# Fitting a nanobody to a mixed protein surface

How does a binder cover exposed leucines while also satisfying the arginines, acidic side chains and backbone groups around them? That is the problem posed by this site on a bacterial protein containing a putative pyridoxamine 5'-phosphate oxidase domain. None of these binders has been made or assayed; all structures and binding effects are computed.

Target: MASPSDRFRQIISYALVTGRDAHGKPTLGAVTSARARVQPSRRLIRDAGGNEHLASHVIYTDAPLTLLHRLWLPGEDTSDFNRARRPVAVDELVDGAGMVRFRKVWL

Starting nanobody: EVQLVESGGRLVRTGGSLRLSCAASGRTFRIKEMGWFRQAPGKEREVVAAIQWRSPITWHADFVKGRFTISRDNAKNTVYLQMNSLKPEDTAVYYCAAVAELPDSSELEDYWGQGTQVTVSS

The two are predicted to dock like this:
Amino acid sequence: MASPSDRFRQIISYALVTGRDAHGKPTLGAVTSARARVQPSRRLIRDAGGNEHLASHVIYTDAPLTLLHRLWLPGEDTSDFNRARRPVAVDELVDGAGMVRFRKVWL
Amino acid sequence: EVQLVESGGRLVRTGGSLRLSCAASGRTFRIKEMGWFRQAPGKEREVVAAIQWRSPITWHADFVKGRFTISRDNAKNTVYLQMNSLKPEDTAVYYCAAVAELPDSSELEDYWGQGTQVTVSS
């Protein structure tokens, strides 16, 4: 059957936080593009520590996103670091053999 | 605030094994996720593995799957990276990082250690 990545027809951009500048703001590494499926969401999600977050988007992607990444939605200006978004949660989705198939990223 | 101190980096031979440790101190009860990153000279820093602090969920980069394993000991506020089958390409400074909530806020902040050097010889 078609793989989940066959539905990743949008492009997101992301960068890793690499440190802080002199004003305490995060610095970002190189911007990378990845295929993704981006959907609006208003779902309340719960992380492993029991904290609740109201997600605005859910993103499906093969990109190796973690909470230490920032990302831009399709069409956003990647030179605008103020618009870069921090994931609130990242889940792994696995196949029947337990292998990671893709990431589900909540914003 | 959270402070992170890595240890365990050293020179090892190709095919060898090494365990890195990262001890967290300070407001550690606010930690949500920790991870290992690496940066070779002239290259961008890249994520190696990450672990959620209050669940068994882990993540490993494809280039280390089957060779590296992240783990944690919450009682010691410590995260580990077990590195097996080391290759010269694994030579890098390895950084520990943590994501934690700020005091009196639901906002998240990133904390980094100073890094520990791993060198893999032929």

Numbering is sequential along each chain and follows no antibody scheme. All substitutions are in the nanobody, whose binding loops are CDR1, CDR2 and CDR3. Each variant is built from and compared with the working design, the best so far.

## Around the target's leucine pair

What does Val99Trp do in CDR3?

Prediction: Computed binding goes down sharply. Val99 rests against target Leu67 and Leu68, whereas the tryptophan variant has no reliable docked arrangement. The large indole ring probably does not fit there, and valine stays.

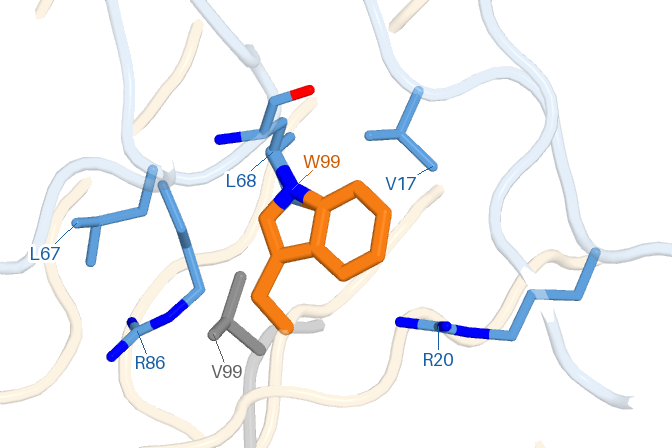
Val99Trp, with the old side chain gray, the new one orange, and target residues, including Leu67, Leu68 and Arg86, blue. Only one of the repeated predictions is pictured each time, with dashes for its possible hydrogen bonds; the text follows the consensus of the predictions, so the two can differ.

How does Glu33Arg, a charge reversal in CDR1, fare?

Prediction: It is strongly disfavored by the calculation. Glu33 lies against target Leu67; with arginine, the complex cannot be modelled with confidence. Either the added length or the positive charge could be responsible. Glutamate is kept.

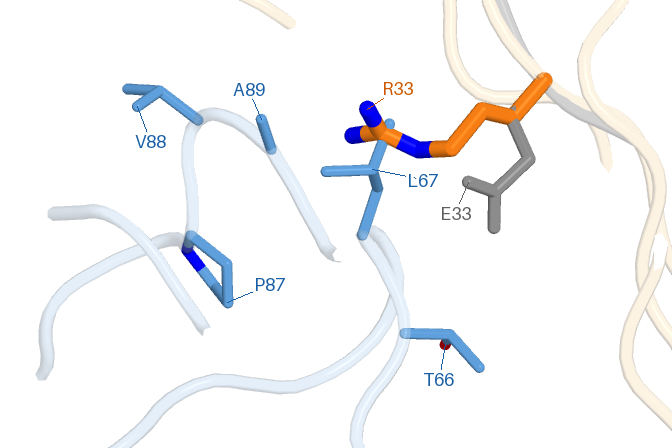
Glu33Arg laid onto the earlier design's pose, near target Thr66, Leu67 and Ala89.

What about Val99Asp in CDR3?

Prediction: Predicted affinity is far lower, and Val99 remains. Its contact with the target leucines gives way to an uncertain placement of the binder. Burying a carboxylate is costly, so the tryptophan and aspartate results together suggest a need for something compact and nonpolar.

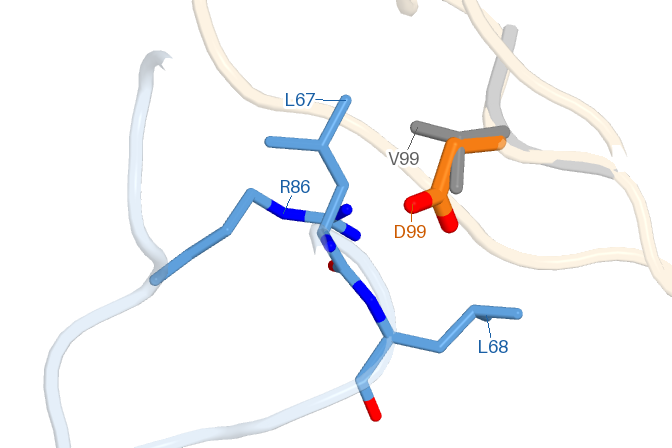
Val99Asp superimposed on the earlier design's pose, beside target Leu67, Leu68 and Arg86.

What follows from Asp110Trp, later in CDR3?

Prediction: This is expected to hurt greatly and is dropped. Asp110 forms salt bridges with target Arg70 and Arg86, touches Leu68, and hydrogen-bonds through its backbone to Arg20. Tryptophan is bulky and cannot pair those charges, which may explain why no dependable complex emerges.

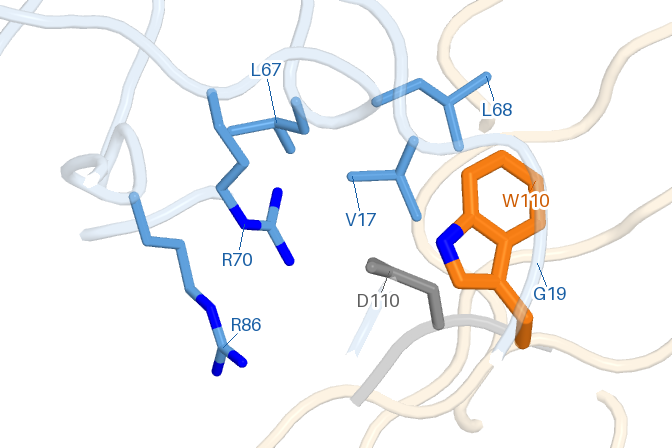
Asp110Trp among target Val17, Leu68, Arg70 and Arg86.

## The surrounding loop contacts

Does Arg54Tyr in CDR2 change anything?

Prediction: Computed binding is about level, so Arg54 stays. Arginine touches target Ala48, and tyrosine reaches Gly49 as well. These small residues offer no charged partner, so the positive charge seems dispensable.

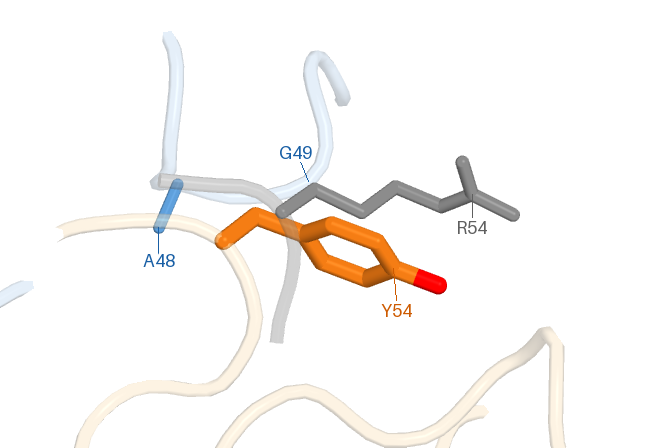
Arg54Tyr beside target Ala48 and Gly49.

What is the effect of Leu108Ile in CDR3?

Prediction: Predicted affinity is much higher, and Ile108 enters the working design. Both isomers lean on target Arg86 and hydrogen-bond to it through their backbone, so local contacts do not explain the gain. Elsewhere, binder Trp53 and Arg54 gain backbone-to-backbone hydrogen bonds with target Ala48, and binder Lys32 meets target Gly49. Isoleucine branches closer to the backbone and may shape CDR3 so that the other loops seat better.

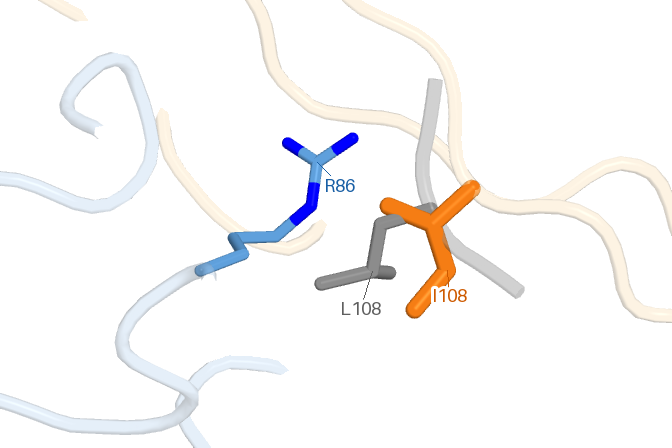
Leu108Ile next to target Arg86.

How do Lys32Met in CDR1 and Ile108Tyr in CDR3 fare together?

Prediction: The pair comes out behind in the prediction and is set aside. Methionine keeps contact with target Ala48 and Gly49 but loses lysine's salt bridge to Asp47. Tyr108 hydrogen-bonds to target Asp47 and Asn51 while giving up the backbone bond to Arg86. The CDR2 backbone bonds to target Ala48 also disappear. The new bonds apparently do not repay these losses, though neither substitution can be blamed alone.

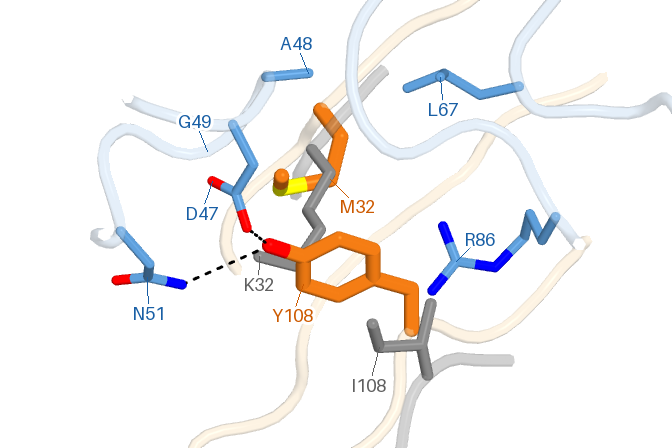
Lys32Met and Ile108Tyr with target Asp47, Ala48, Asn51 and Arg86.

What happens with Trp59Leu in CDR2?

Prediction: Computed binding goes up, and Leu59 is carried forward. Like tryptophan, leucine sits against target Pro64 and Arg103. In the binder framework, Glu44 gains a hydrogen bond to the backbone of target Ala30, and Trp112 reaches target Leu68. The smaller side chain may let the framework settle closer.

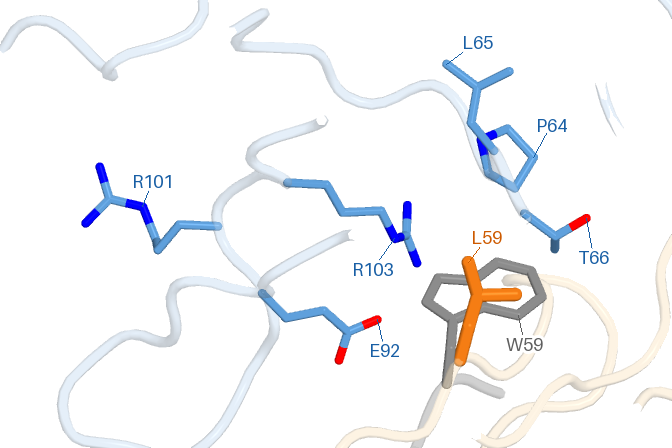
Trp59Leu near target Pro64, Glu92 and Arg103.

## CDR1 and its partners across the interface

Where do Arg30Tyr in CDR1 and Asp110Tyr in CDR3 lead?

Prediction: Predicted affinity is lower, and neither is kept. Arg30 hydrogen-bonds to target Asn51 and the Gly49 backbone, while Tyr30 finds no lasting contact. Tyr110 touches target Val17 and Leu68 and hydrogen-bonds to Arg70, but the salt bridges to Arg70 and Arg86 are gone. Lost charge pairing would fit the Asp110Trp result, although position 30 may contribute.

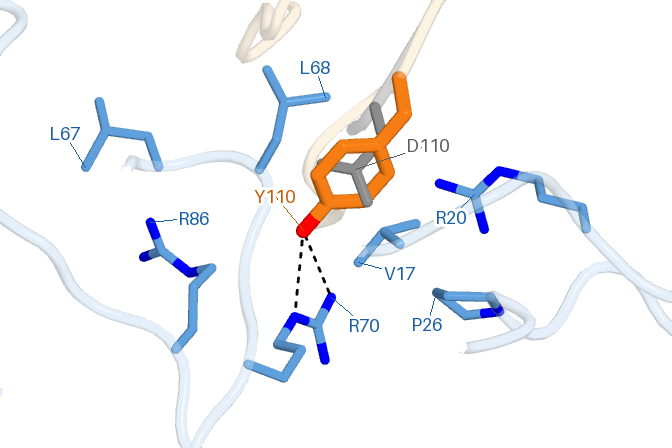
Asp110Tyr with target Val17, Leu68, Arg70 and Arg86.

What do Ile31Glu and Glu33Asp do within CDR1?

Prediction: The calculation heavily disfavors them, leaving the working design unchanged. Ile31 only grazes target Gly49, while Glu33 contacts target Thr66 and Leu67 and hydrogen-bonds to the latter's backbone. The variant has no trustworthy binding geometry. Aspartate may be too short, or the added charge at position 31 unwelcome.

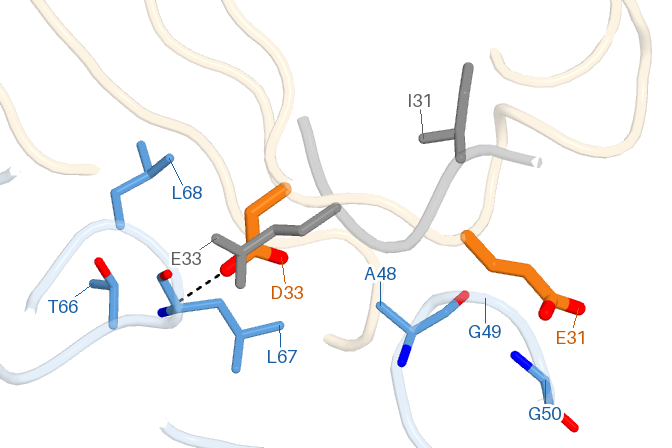
Ile31Glu and Glu33Asp near target Gly49, Thr66 and Leu67.

And Arg30Asn with Glu33Tyr, also in CDR1?

Prediction: This variant comes out ahead in the prediction and becomes the working design. Asn30 loses arginine's hydrogen bonds and has no stable target partner. Tyr33 gives up the bond to the target backbone but spreads across target Thr66, Leu67 and Leu68, and binder Phe37 also reaches that threonine. An aromatic ring covering the leucines is a plausible benefit, but its effect is not isolated from that of Asn30.

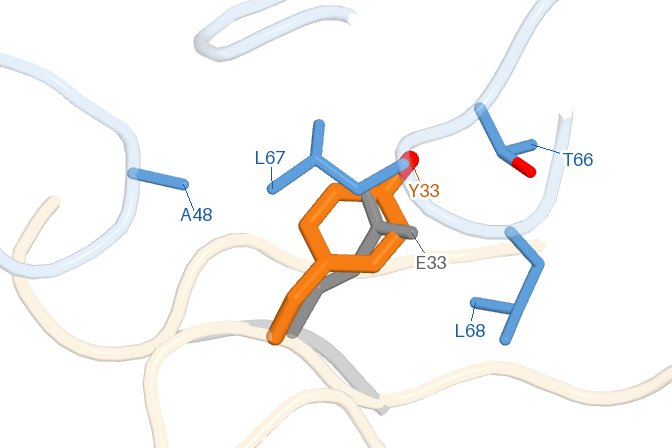
Glu33Tyr beside target Thr66, Leu67 and Leu68.

What if Tyr33Glu and Leu59Trp restore the starting residues in CDR1 and CDR2?

Prediction: Computed binding goes down, so Tyr33 and Leu59 stay. Glutamate regains its bond to the backbone of target Leu67 but leaves Thr66 and Leu68. Tryptophan touches target Pro64 and Arg103, where leucine now touches Pro64 and Glu92, and binder Asp62 loses its salt bridge to target Arg103. This agrees with the earlier preference for Leu59, though both substitutions may matter.

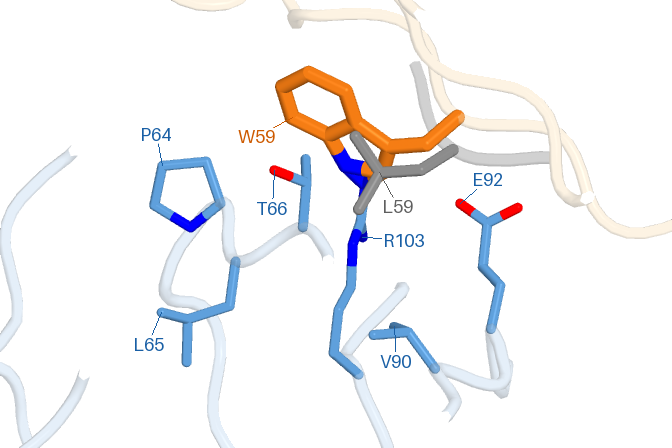
Leu59Trp among target Pro64, Glu92 and Arg103.

## CDR2 and the target's alanine-glycine loop

How does Gln52Leu in CDR2 perform?

Prediction: Predicted affinity is much lower, and glutamine is retained. Gln52 touches target Ala48 and hydrogen-bonds to the backbone of Val90. Leucine's side chain cannot make that bond, and the variant's position on the target is unresolved. An unsatisfied backbone group is a possible cause.

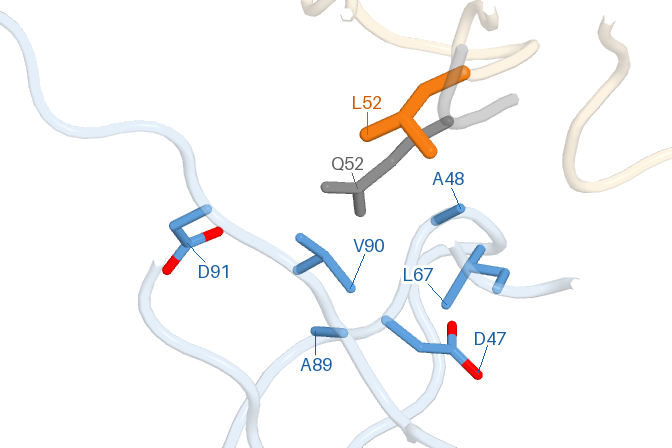
Gln52Leu near target Ala48, Ala89 and Val90.

What comes of pairing Tyr33Glu in CDR1 with Arg54Asp in CDR2?

Prediction: The combination is expected to hurt and is not adopted. Glu33 trades contact with target Leu68 for the bond to the Leu67 backbone. Asp54 still touches target Ala48 but loses the backbone bond to it, along with contact at Gly49 and Gly50. Either loss could outweigh gains elsewhere, such as a hydrogen bond from binder Glu101 to target Asn51.

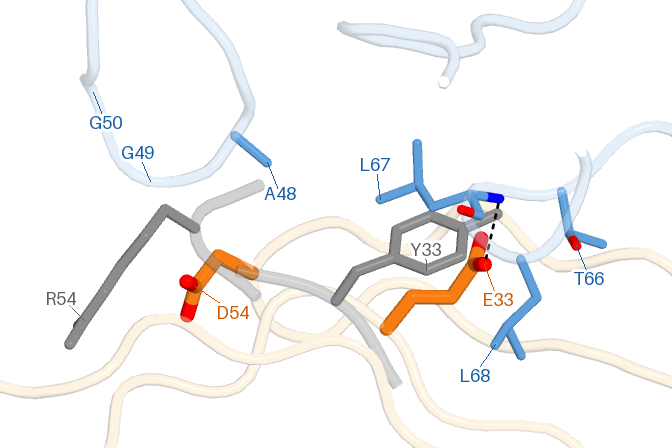
Tyr33Glu and Arg54Asp with target Ala48 to Gly50 and Thr66 to Leu68.

What does Arg54Lys do in CDR2?

Prediction: Predicted affinity is essentially unchanged, and Arg54 remains. Lysine preserves the backbone bond with target Ala48 and the contacts with Gly49 and Gly50. As with tyrosine, the result suggests that arginine's guanidinium group is not needed.

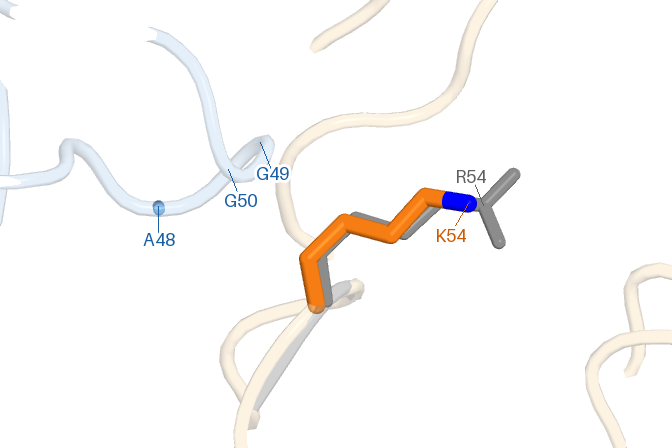
Arg54Lys beside target Ala48, Gly49 and Gly50.

How does Tyr33Glu in CDR1 fare alongside Arg54Ser in CDR2?

Prediction: The pair is disfavored by the calculation and discarded. Glu33 again bonds to the backbone of target Leu67 and loses Leu68. Ser54 merely brushes target Ala48, without arginine's backbone bond or glycine contacts, and binder Phe37 and Val47 leave target Thr66. Every variant that removes Tyr33 falls behind, which points to the ring, but each carries a second substitution.

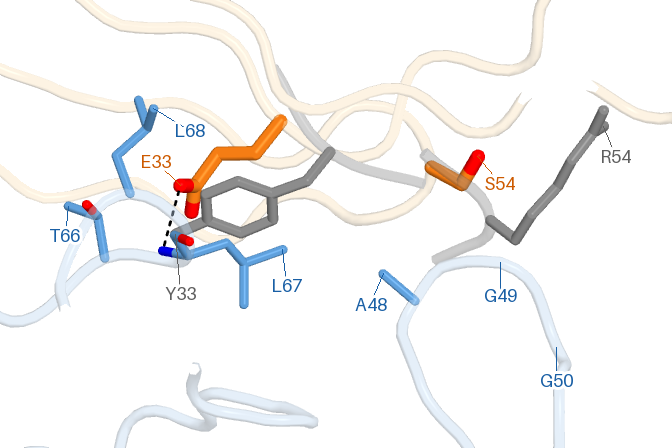
Tyr33Glu and Arg54Ser with target Ala48 to Gly50 and Thr66 to Leu68.

## The whole interface

The best design overall carries Arg30Asn, Glu33Tyr, Trp59Leu and Leu108Ile. Its predicted affinity is far higher than the starting nanobody's, and its interface is modelled with confidence.

Final nanobody: EVQLVESGGRLVRTGGSLRLSCAASGRTFNIKYMGWFRQAPGKEREVVAAIQWRSPITLHADFVKGRFTISRDNAKNTVYLQMNSLKPEDTAVYYCAAVAELPDSSEIEDYWGQGTQVTVSS

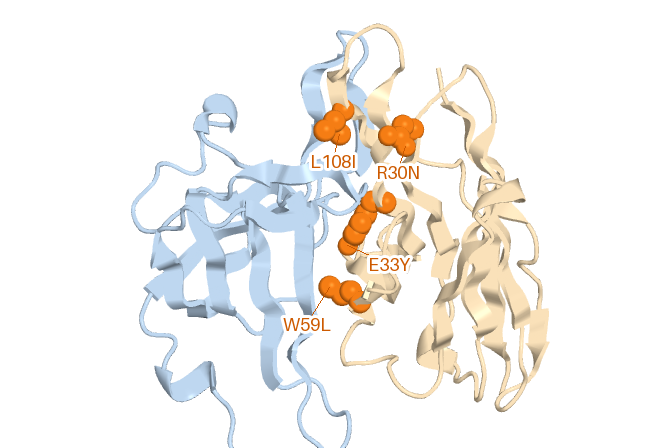
The final complex, with the target pale blue, the binder pale orange, and side chains that differ from the start as orange spheres.

What does this target want from a binder?

The predictions favor a close nonpolar cover over target Leu67 and Leu68. The binder supplies it with compact Val99, framework Phe37 and Trp112, and Tyr33, which is favored in combination with Asn30. Around that cover, they favor matched polar groups: acidic Asp110 facing target Arg70 and Arg86, Gln52 bonding to the backbone of target Val90, and probably Lys32 pairing with target Asp47.

In the calculation, isoleucine outperforms leucine at binder position 108, and leucine outperforms tryptophan at 59. Position 54 tolerates arginine, lysine or tyrosine, while aspartate and serine fall behind when paired with Tyr33Glu. The predictions argue against great bulk or negative charge at binder position 99, arginine at 33, leucine at 52, and an aromatic ring in place of the carboxylate at 110.